Side-chain substitutions in a minibinder against nicotinamidase

The target was nicotinamidase, with this sequence: MNYLKNDLSVKSTDALIIVDVQNDFCYGGALPVPEGDQVIPVLNDYIRIFKNANAKIFATRDWHPPNHISFKAQGGPWPPHCVQDTEGAKFHPDLKLPSDAAIISKATDPRKEAYSGFDGTELADMLNKAGVKRLFVGGLATDYCVKNTVLDARKLGFPTVLLLDAVRGINAKPDDVKAAIAAMIQSGAEQATLEDFQETFEFPPTDDSDTEVLAKKPLIKADTKKRARMRPRGKYKRVRTEQ

The starting design was a minibinder of 94 residues: SSFREEIEEMFARLDELMAEAQRLMASDDGDDERAETLFVQIQFAMADIRQAVPDSSDPENEPEVQQARQQVAYYQQLLDELEDELAERQRRRQ

The two are predicted to dock like this:
């Protein structure tokens, strides 16, 4: 069987959308996504690829006032998390966001919840104004904010690619993550991983030394994932500080 | 099919998660990472139930709404106790 290679090239009209990679959603946070930290080294590789292509980078964040309607004290379902100007709301320090990345704060109104990075934000307007033609989405959590961001992107007509190696989810119900991915694909989103990308600047097609260059890029999947698991966040020590 | 059926399925899943978390915590050699994963899954399952429980505006559902809220509160207490137990176990191992 001849397999047609899908070589993705990032264009300057593409955007990387990094969803909610914040301390409270990572190991040691108030609502930690299981193995959520593992998205970070993979997203850092995507950040490098998109920067090299002069593409746009957007990062969404939950940015709640302390009295947000979604919190238990206000009758909502969640413990306090991602409260404005707290450590929990900061992007994870190992996420290498460039200084020119656009930051999208969502759920800032105390009376309005927002899972999607588009909901009640300027994201759609900024993407259109920047001339963005295609979205690449990763982050946390697959079955909550990532799903809702991708579904909204598709409803708005953006060609959208889910970065399968750069998402982690909860699975509170069996197969929630699998169902979320299926719903995103059903909406017309495509899927990709780092292996699908061609780094044009690092792989000149006419150079007989291309094999050496490829051999010197050992960072593709395995090393990145191992490093993500080697960064503890005070997980065992911090759990009791919430009391 | 409605509120009652949806809530029963959600609590059945919550029961499964809680039972597994309790089994892991009863074992001295339990996997702490697995326990912490179960704890966060329990928190999200309770949050999903809280979102599905309507405000008490429909008198036909009032007894079931009250029972669901009491059950979520009970599971929250159990989770808090398991989290306290894990933190104490980790402290003793240090």

All structures and changes in binding described here were predicted by computation, and none was checked by measurement.

We began with T37->D, which ranked far worse than the starting design. In the binder's second helix, T37 had rested against P34, in a loop of the target. With aspartate there, the model could not place the binder with any confidence. Threonine has a methyl group to offer a proline ring, whereas aspartate brings a charge that prefers water, so a chemical mismatch is a plausible explanation. The starting sequence remained the working design.

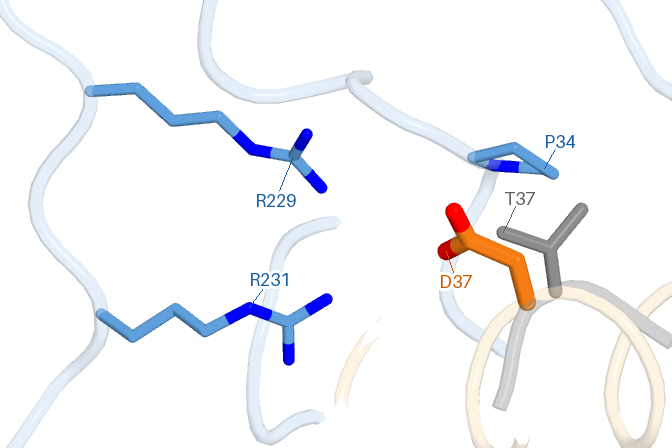
T37->D with target residues P34, R229 and R231; in the close-ups, the old side chain is gray, the new one orange and the target's residues blue. Each close-up shows one of several predicted models, with close polar atoms joined by dashes; the text follows the consensus of the predictions, so the two can differ.

At the same position, T37->M gave a poorer predicted binder, though the drop was less severe. Methionine still lay against the target's P34, but the binder's V40, one turn along the helix, lost its own contact with that proline. Being nonpolar was evidently not enough. The compact threonine may simply have fitted this spot better than a long, flexible chain, and we kept it.

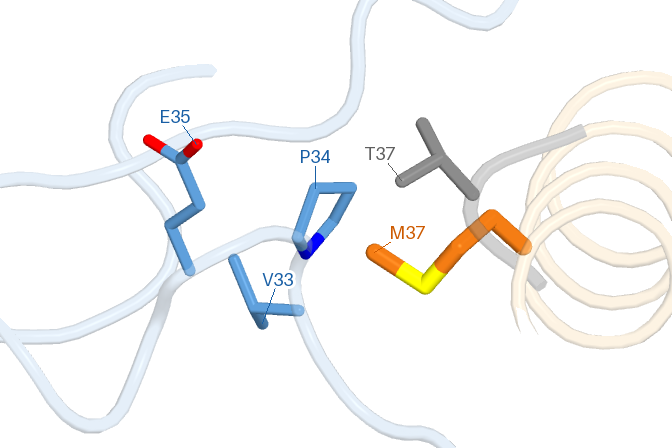
T37->M with target residues V33, P34 and E35.

A45->V, farther along the second helix, ranked about level with the working design. The binder's alanine had only grazed the target's A172, and valine made fuller contact with it. That extra touch on a small side chain brought no predicted benefit, so the substitution was not retained.

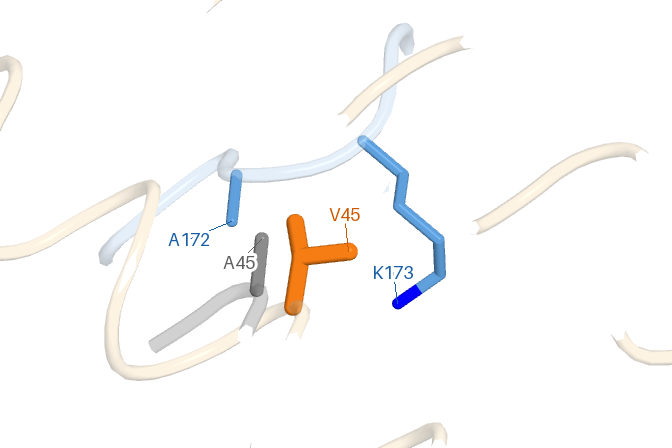
A45->V with target residues A172 and K173.

D32->W was computed to be neutral. At the beginning of the binder's second helix, neither the aspartate nor the tryptophan held a consistent contact with the target. A large aromatic ring can bury a lot of surface, but only if it has a partner to lie against. The working design stayed as it was.

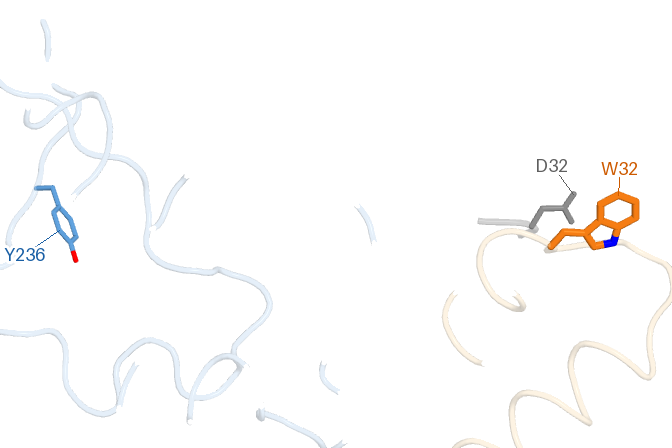
D32->W with target residue Y236.

With Q43->D, the design was far less likely to bind, by the model. Q43, in the middle of the binder's second helix, had leaned on the target's P79, and the aspartate variant yielded no reliable complex. This target loop, P77, W78 and P79, presents rings and backbone carbonyls. We can infer that a short, negative side chain suited neither, since it covers little nonpolar surface and cannot donate a hydrogen bond. The substitution was dropped.

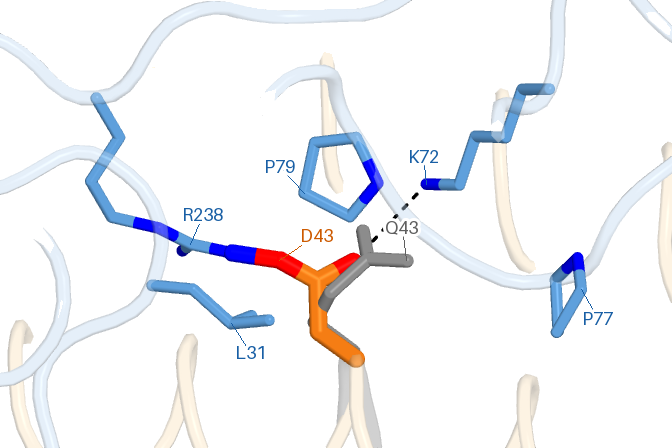
Q43->D with target residues L31, K72, P77, P79 and R238.

The pair E36->R/E83->Q performed much like the working design in silico. In the binder's second helix, E36 had just brushed the target's Y27, while arginine settled against it. Position 83, in the third helix, had no lasting contact as either residue. The binder's V40 also picked up the target's I170. The added contacts did not translate into a better ranking, and neither substitution went forward.

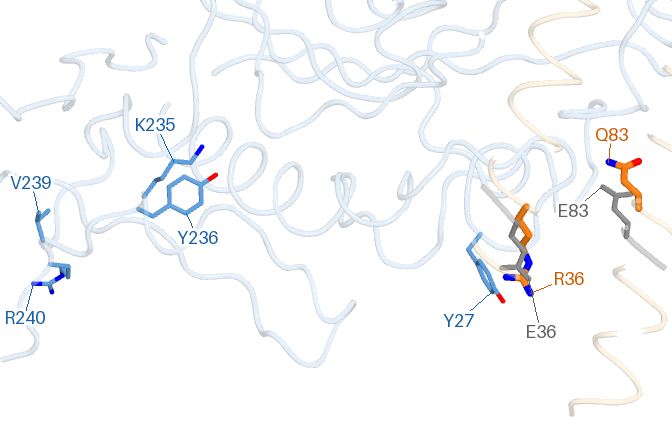
E36->R/E83->Q with target residues Y27, K235, Y236, V239 and R240.

Q43->H outperformed the working design in silico by a wide margin. Where the binder's glutamine had met only the target's P79, histidine lay against L31, W78 and P79 and formed a hydrogen bond to the backbone of P77. Its chemistry suggests why: the flat ring can nestle among nonpolar groups, while a ring NH can donate to a carbonyl. Glutamine can donate too but has no ring, and aspartate offers neither feature.

The binder's V40 lost the target's P34 here, just as it had with methionine at position 37, so that loss alone need not spoil a design. The H43 variant became the working design.

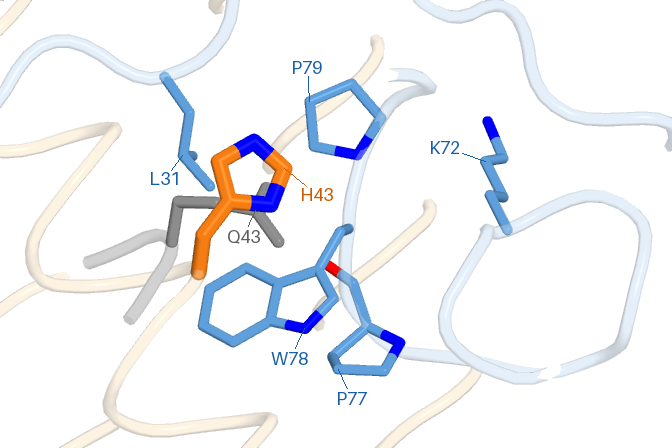
Q43->H with target residues L31, K72, P77, W78 and P79.

Against this new reference, D31->E/E88->Y left the ranking essentially unchanged. Position 31 sat in a binder loop and position 88 in the third helix, and neither engaged the target consistently before or after. With both outside the interface, there was little for the change in chemistry to act on. We carried neither forward.

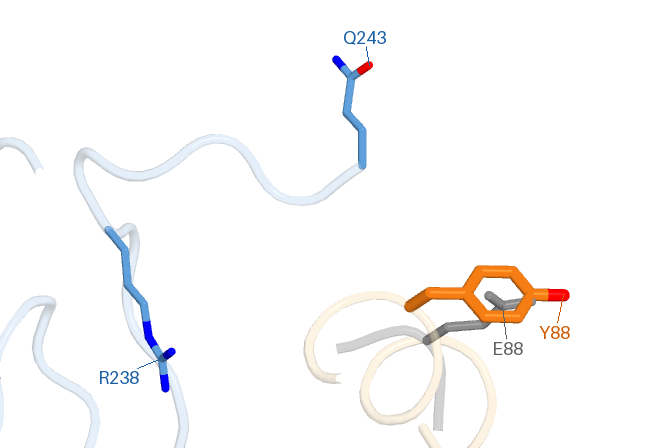
E88->Y with target residues R238 and Q243.

T37->D, now made alongside H43, was computed to be strongly unfavorable. The binder's threonine had again been resting on the target's P34, and aspartate again left the model without a trustworthy arrangement of the two proteins. The gain at position 43 did not make up for it, which strengthened the inference that this spot tolerates an acidic group poorly. T37 stayed.

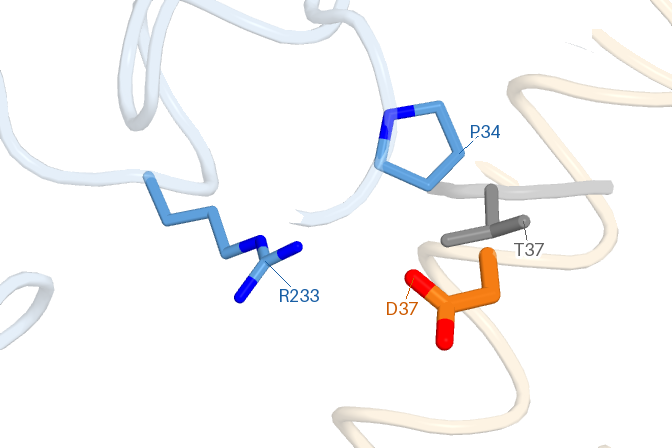
T37->D with target residues P34 and R233.

E33->R made the design neither more nor less likely to bind, by the model. Early in the binder's second helix, the glutamate had lacked a regular partner. Arginine reached the target's Y27, and the binder shifted on the target's surface. As at position 36, laying an arginine against this tyrosine brought no clear advantage, and the working design was unchanged.

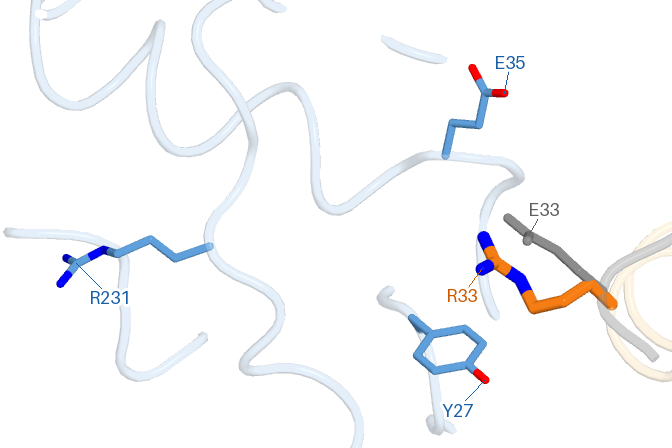
E33->R with target residues Y27, E35 and R231.

V40->M ranked far below the working design. The binder's valine, on the second helix, had been in contact with both P32 and I170 of the target, bridging separate loops. With methionine, no dependable binding geometry emerged. Both side chains are hydrophobic, so shape is the likelier cause: a space suited to a short, branched residue may have had no room for a longer one. Valine was retained.

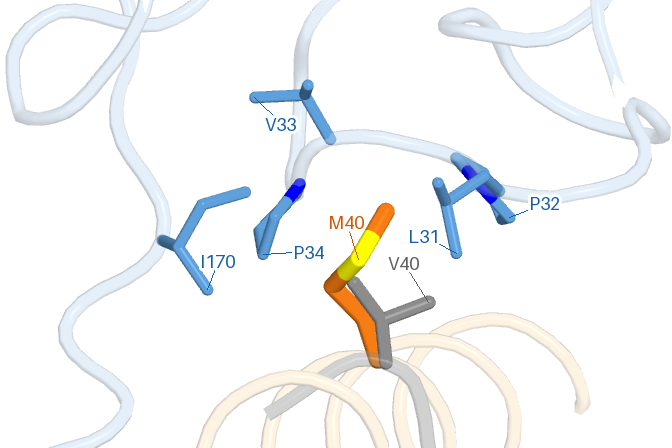
V40->M with target residues L31, P32, V33, P34 and I170.

A45->L produced a better predicted binder. The binder's alanine had made only glancing contact with the target's A172, whereas leucine reached K173. Lysine is charged at its tip, but its hydrocarbon stem can serve as a surface for a nonpolar neighbor. The binder also moved somewhat, and R13, in its first helix, gave up its contact with K173.

Leucine's extra reach may explain why it helped where valine had not, although valine was tested before H43 was in place. The working design now carried H43 and L45.

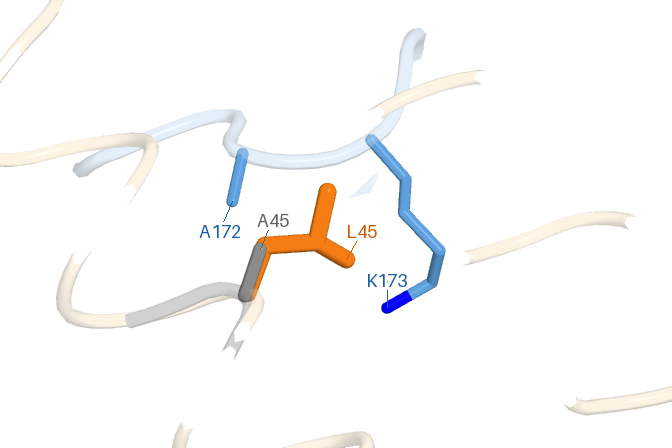
A45->L with target residues A172 and K173.

The combination L45->F/Q76->E underperformed badly in silico. Phenylalanine kept the contact that the binder's leucine had made with the target's K173. In the binder's third helix, Q76 had lain against the target's K72, but glutamate lost that contact and only skimmed G76 and P77, despite carrying the opposite charge to lysine. The binder's V40 also parted from the target's I170. The bulkier ring, the new charge or both could have been responsible, and no variant separated them. Both were discarded.

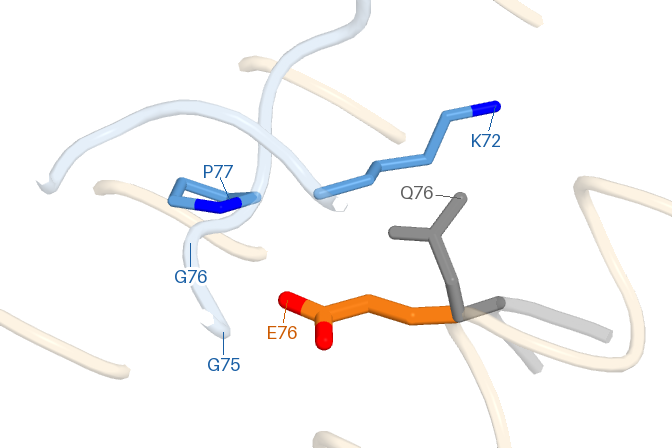
Q76->E with target residues K72, G75, G76 and P77.

We returned to E33->R, this time with L45 present, and the ranking held roughly steady. The binder's glutamate had been lightly touching the target's Y27, and arginine now found no persistent partner. Reversing this charge had thus been neutral in both backgrounds, whether or not arginine met the tyrosine. E33 remained.

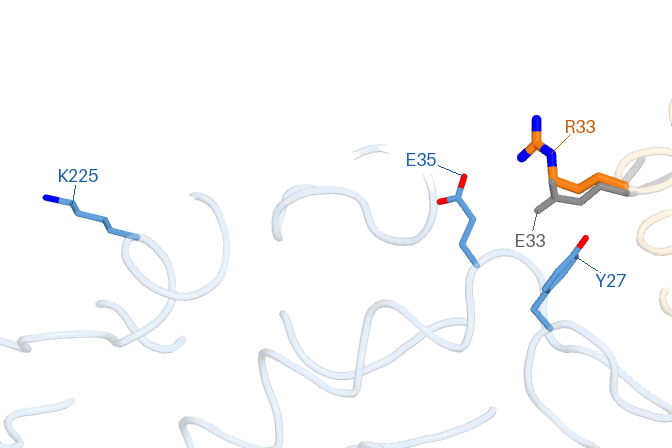
E33->R with target residues Y27, E35 and K225.

E33->K/V40->R made a much poorer predicted binder. In the working design, the binder's V40 was tucked against the target's L31, P32 and I170, while E33 was only at the fringe of Y27. The variant could not be positioned reliably. Suspicion falls on R40, a long, charged side chain in a nonpolar site, because position 33 had already tolerated a positive charge and position 40 had not tolerated methionine. Still, neither substitution was tested alone, and neither was kept.

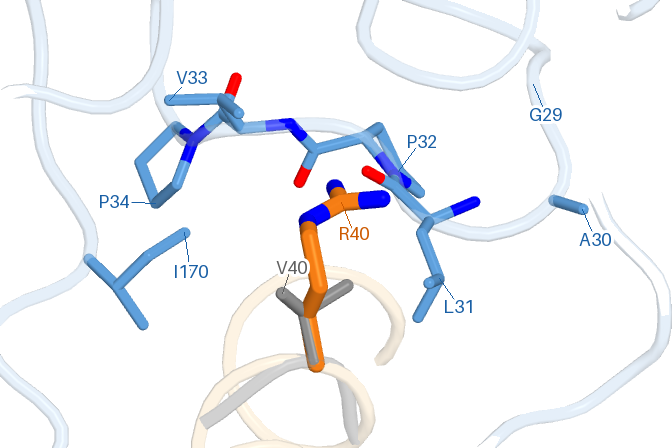
V40->R, with the variant overlaid on the earlier design's pose, and target residues G29, A30, L31, P32, V33, P34 and I170.

F44->M was far less likely to bind, by the model. At the center of the binder's second helix, phenylalanine had sat against the target's W78, Y144 and I170. Methionine touched the very same residues, so the list of partners does not explain the drop. A broad, rigid ring probably filled this aromatic site better than a thin, flexible chain. The binder's R50 also lost a hydrogen bond to the backbone of the target's G75, though that may have been incidental. We kept F44.

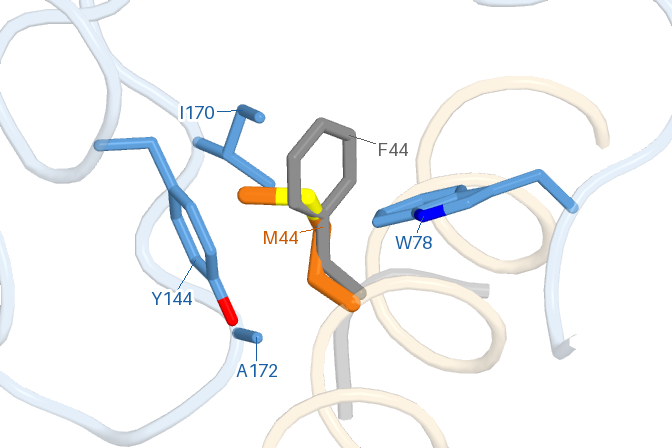
F44->M with target residues W78, Y144, I170 and A172.

V40->T came out about even with the working design. The binder's valine had contacted the target's L31, P32 and I170. Threonine kept L31, let go of I170 and formed a hydrogen bond to the backbone of P32. The binder repositioned, and its E83 gained a salt bridge to the target's K72. Threonine has nearly the shape of valine, so its tolerance, set beside the methionine and arginine variants, suggests that compactness mattered more here than being strictly nonpolar. With no gain to carry forward, V40 stayed.

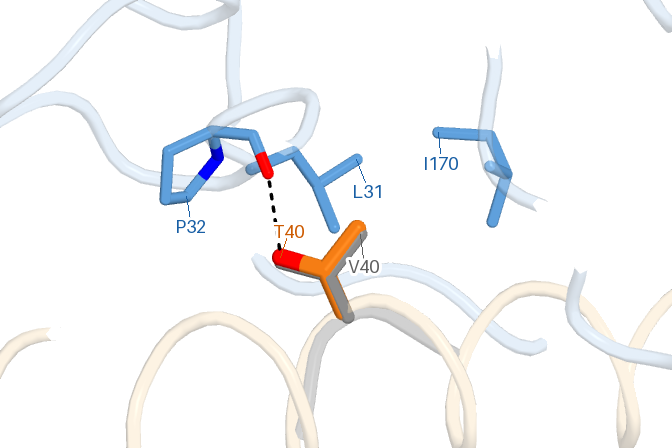
V40->T with target residues L31, P32 and I170.

R50->L/P54->N ranked better than the working design. Toward the end of the binder's second helix, R50 had lain against the target's P77 and hydrogen-bonded to the backbone of G75. Leucine kept the proline contact and gave up the hydrogen bond, which was therefore dispensable in this setting. Position 54 had no sustained target contact as proline or asparagine, and the binder's R13 regained the target's K173.

Leucine may have been a more natural partner for a proline ring, or replacing the binder's own proline may have eased the end of its helix. The two substitutions were made together, so we could credit neither alone. Both were carried forward.

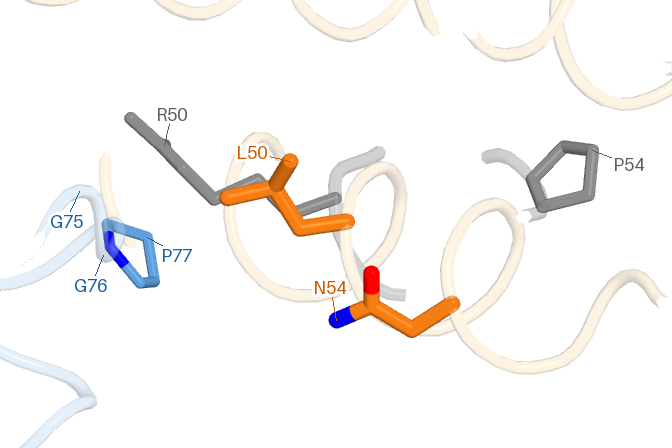
R50->L/P54->N with target residues G75, G76 and P77.

That gave the best design overall, Q43->H/A45->L/R50->L/P54->N, which ranked far better than the start and had a confidently predicted interface: SSFREEIEEMFARLDELMAEAQRLMASDDGDDERAETLFVQIHFLMADILQAVNDSSDPENEPEVQQARQQVAYYQQLLDELEDELAERQRRRQ

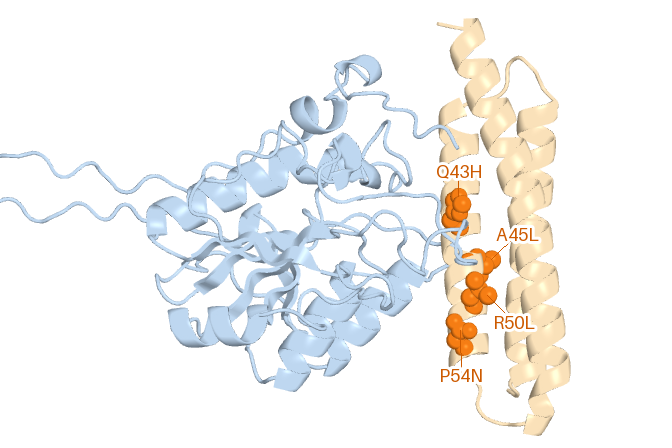
The whole final complex, with the target in pale blue, the binder in pale orange and the side chains that differ from the start as orange spheres.

So what did this target want from a binder? The predictions favored a helix laid across its loops, with binder positions 37, 40, 43 and 44 at the core. They favored a compact threonine at 37 against the target's P34, and a short, branched valine or threonine at 40 beside the target's L31 and P32. At 43 they preferred histidine, a ring able to meet the target's L31, W78 and P79 while donating a hydrogen bond to the backbone of P77. At 44 they preferred an aromatic ring against the target's W78, Y144 and I170. On the flanks, they favored leucine at 45 along the target's K173 and, together with asparagine at 54, leucine at 50 on the target's P77.

Polar contacts surrounded that core in the final model. The binder's R13 hydrogen-bonded to the target backbone at A172, and its Q41 did so at I170 and N171. Its D48 paired with the target's Y144 and K173, despite lying near the like charge of D176, and its D80 formed a salt bridge with the target's K72. Those binder positions were never varied, so their importance remained untested.

The predictions argued against aspartate at binder positions 37 and 43, long side chains at 37 and 40, methionine in place of the ring at 44, and phenylalanine at 45 combined with glutamate at 76. They were largely indifferent to the substitutions tried at 31, 32, 33, 36, 83 and 88. Above all, they favored side chains whose shape and chemistry matched the target's prolines and aromatic rings at the center of the site.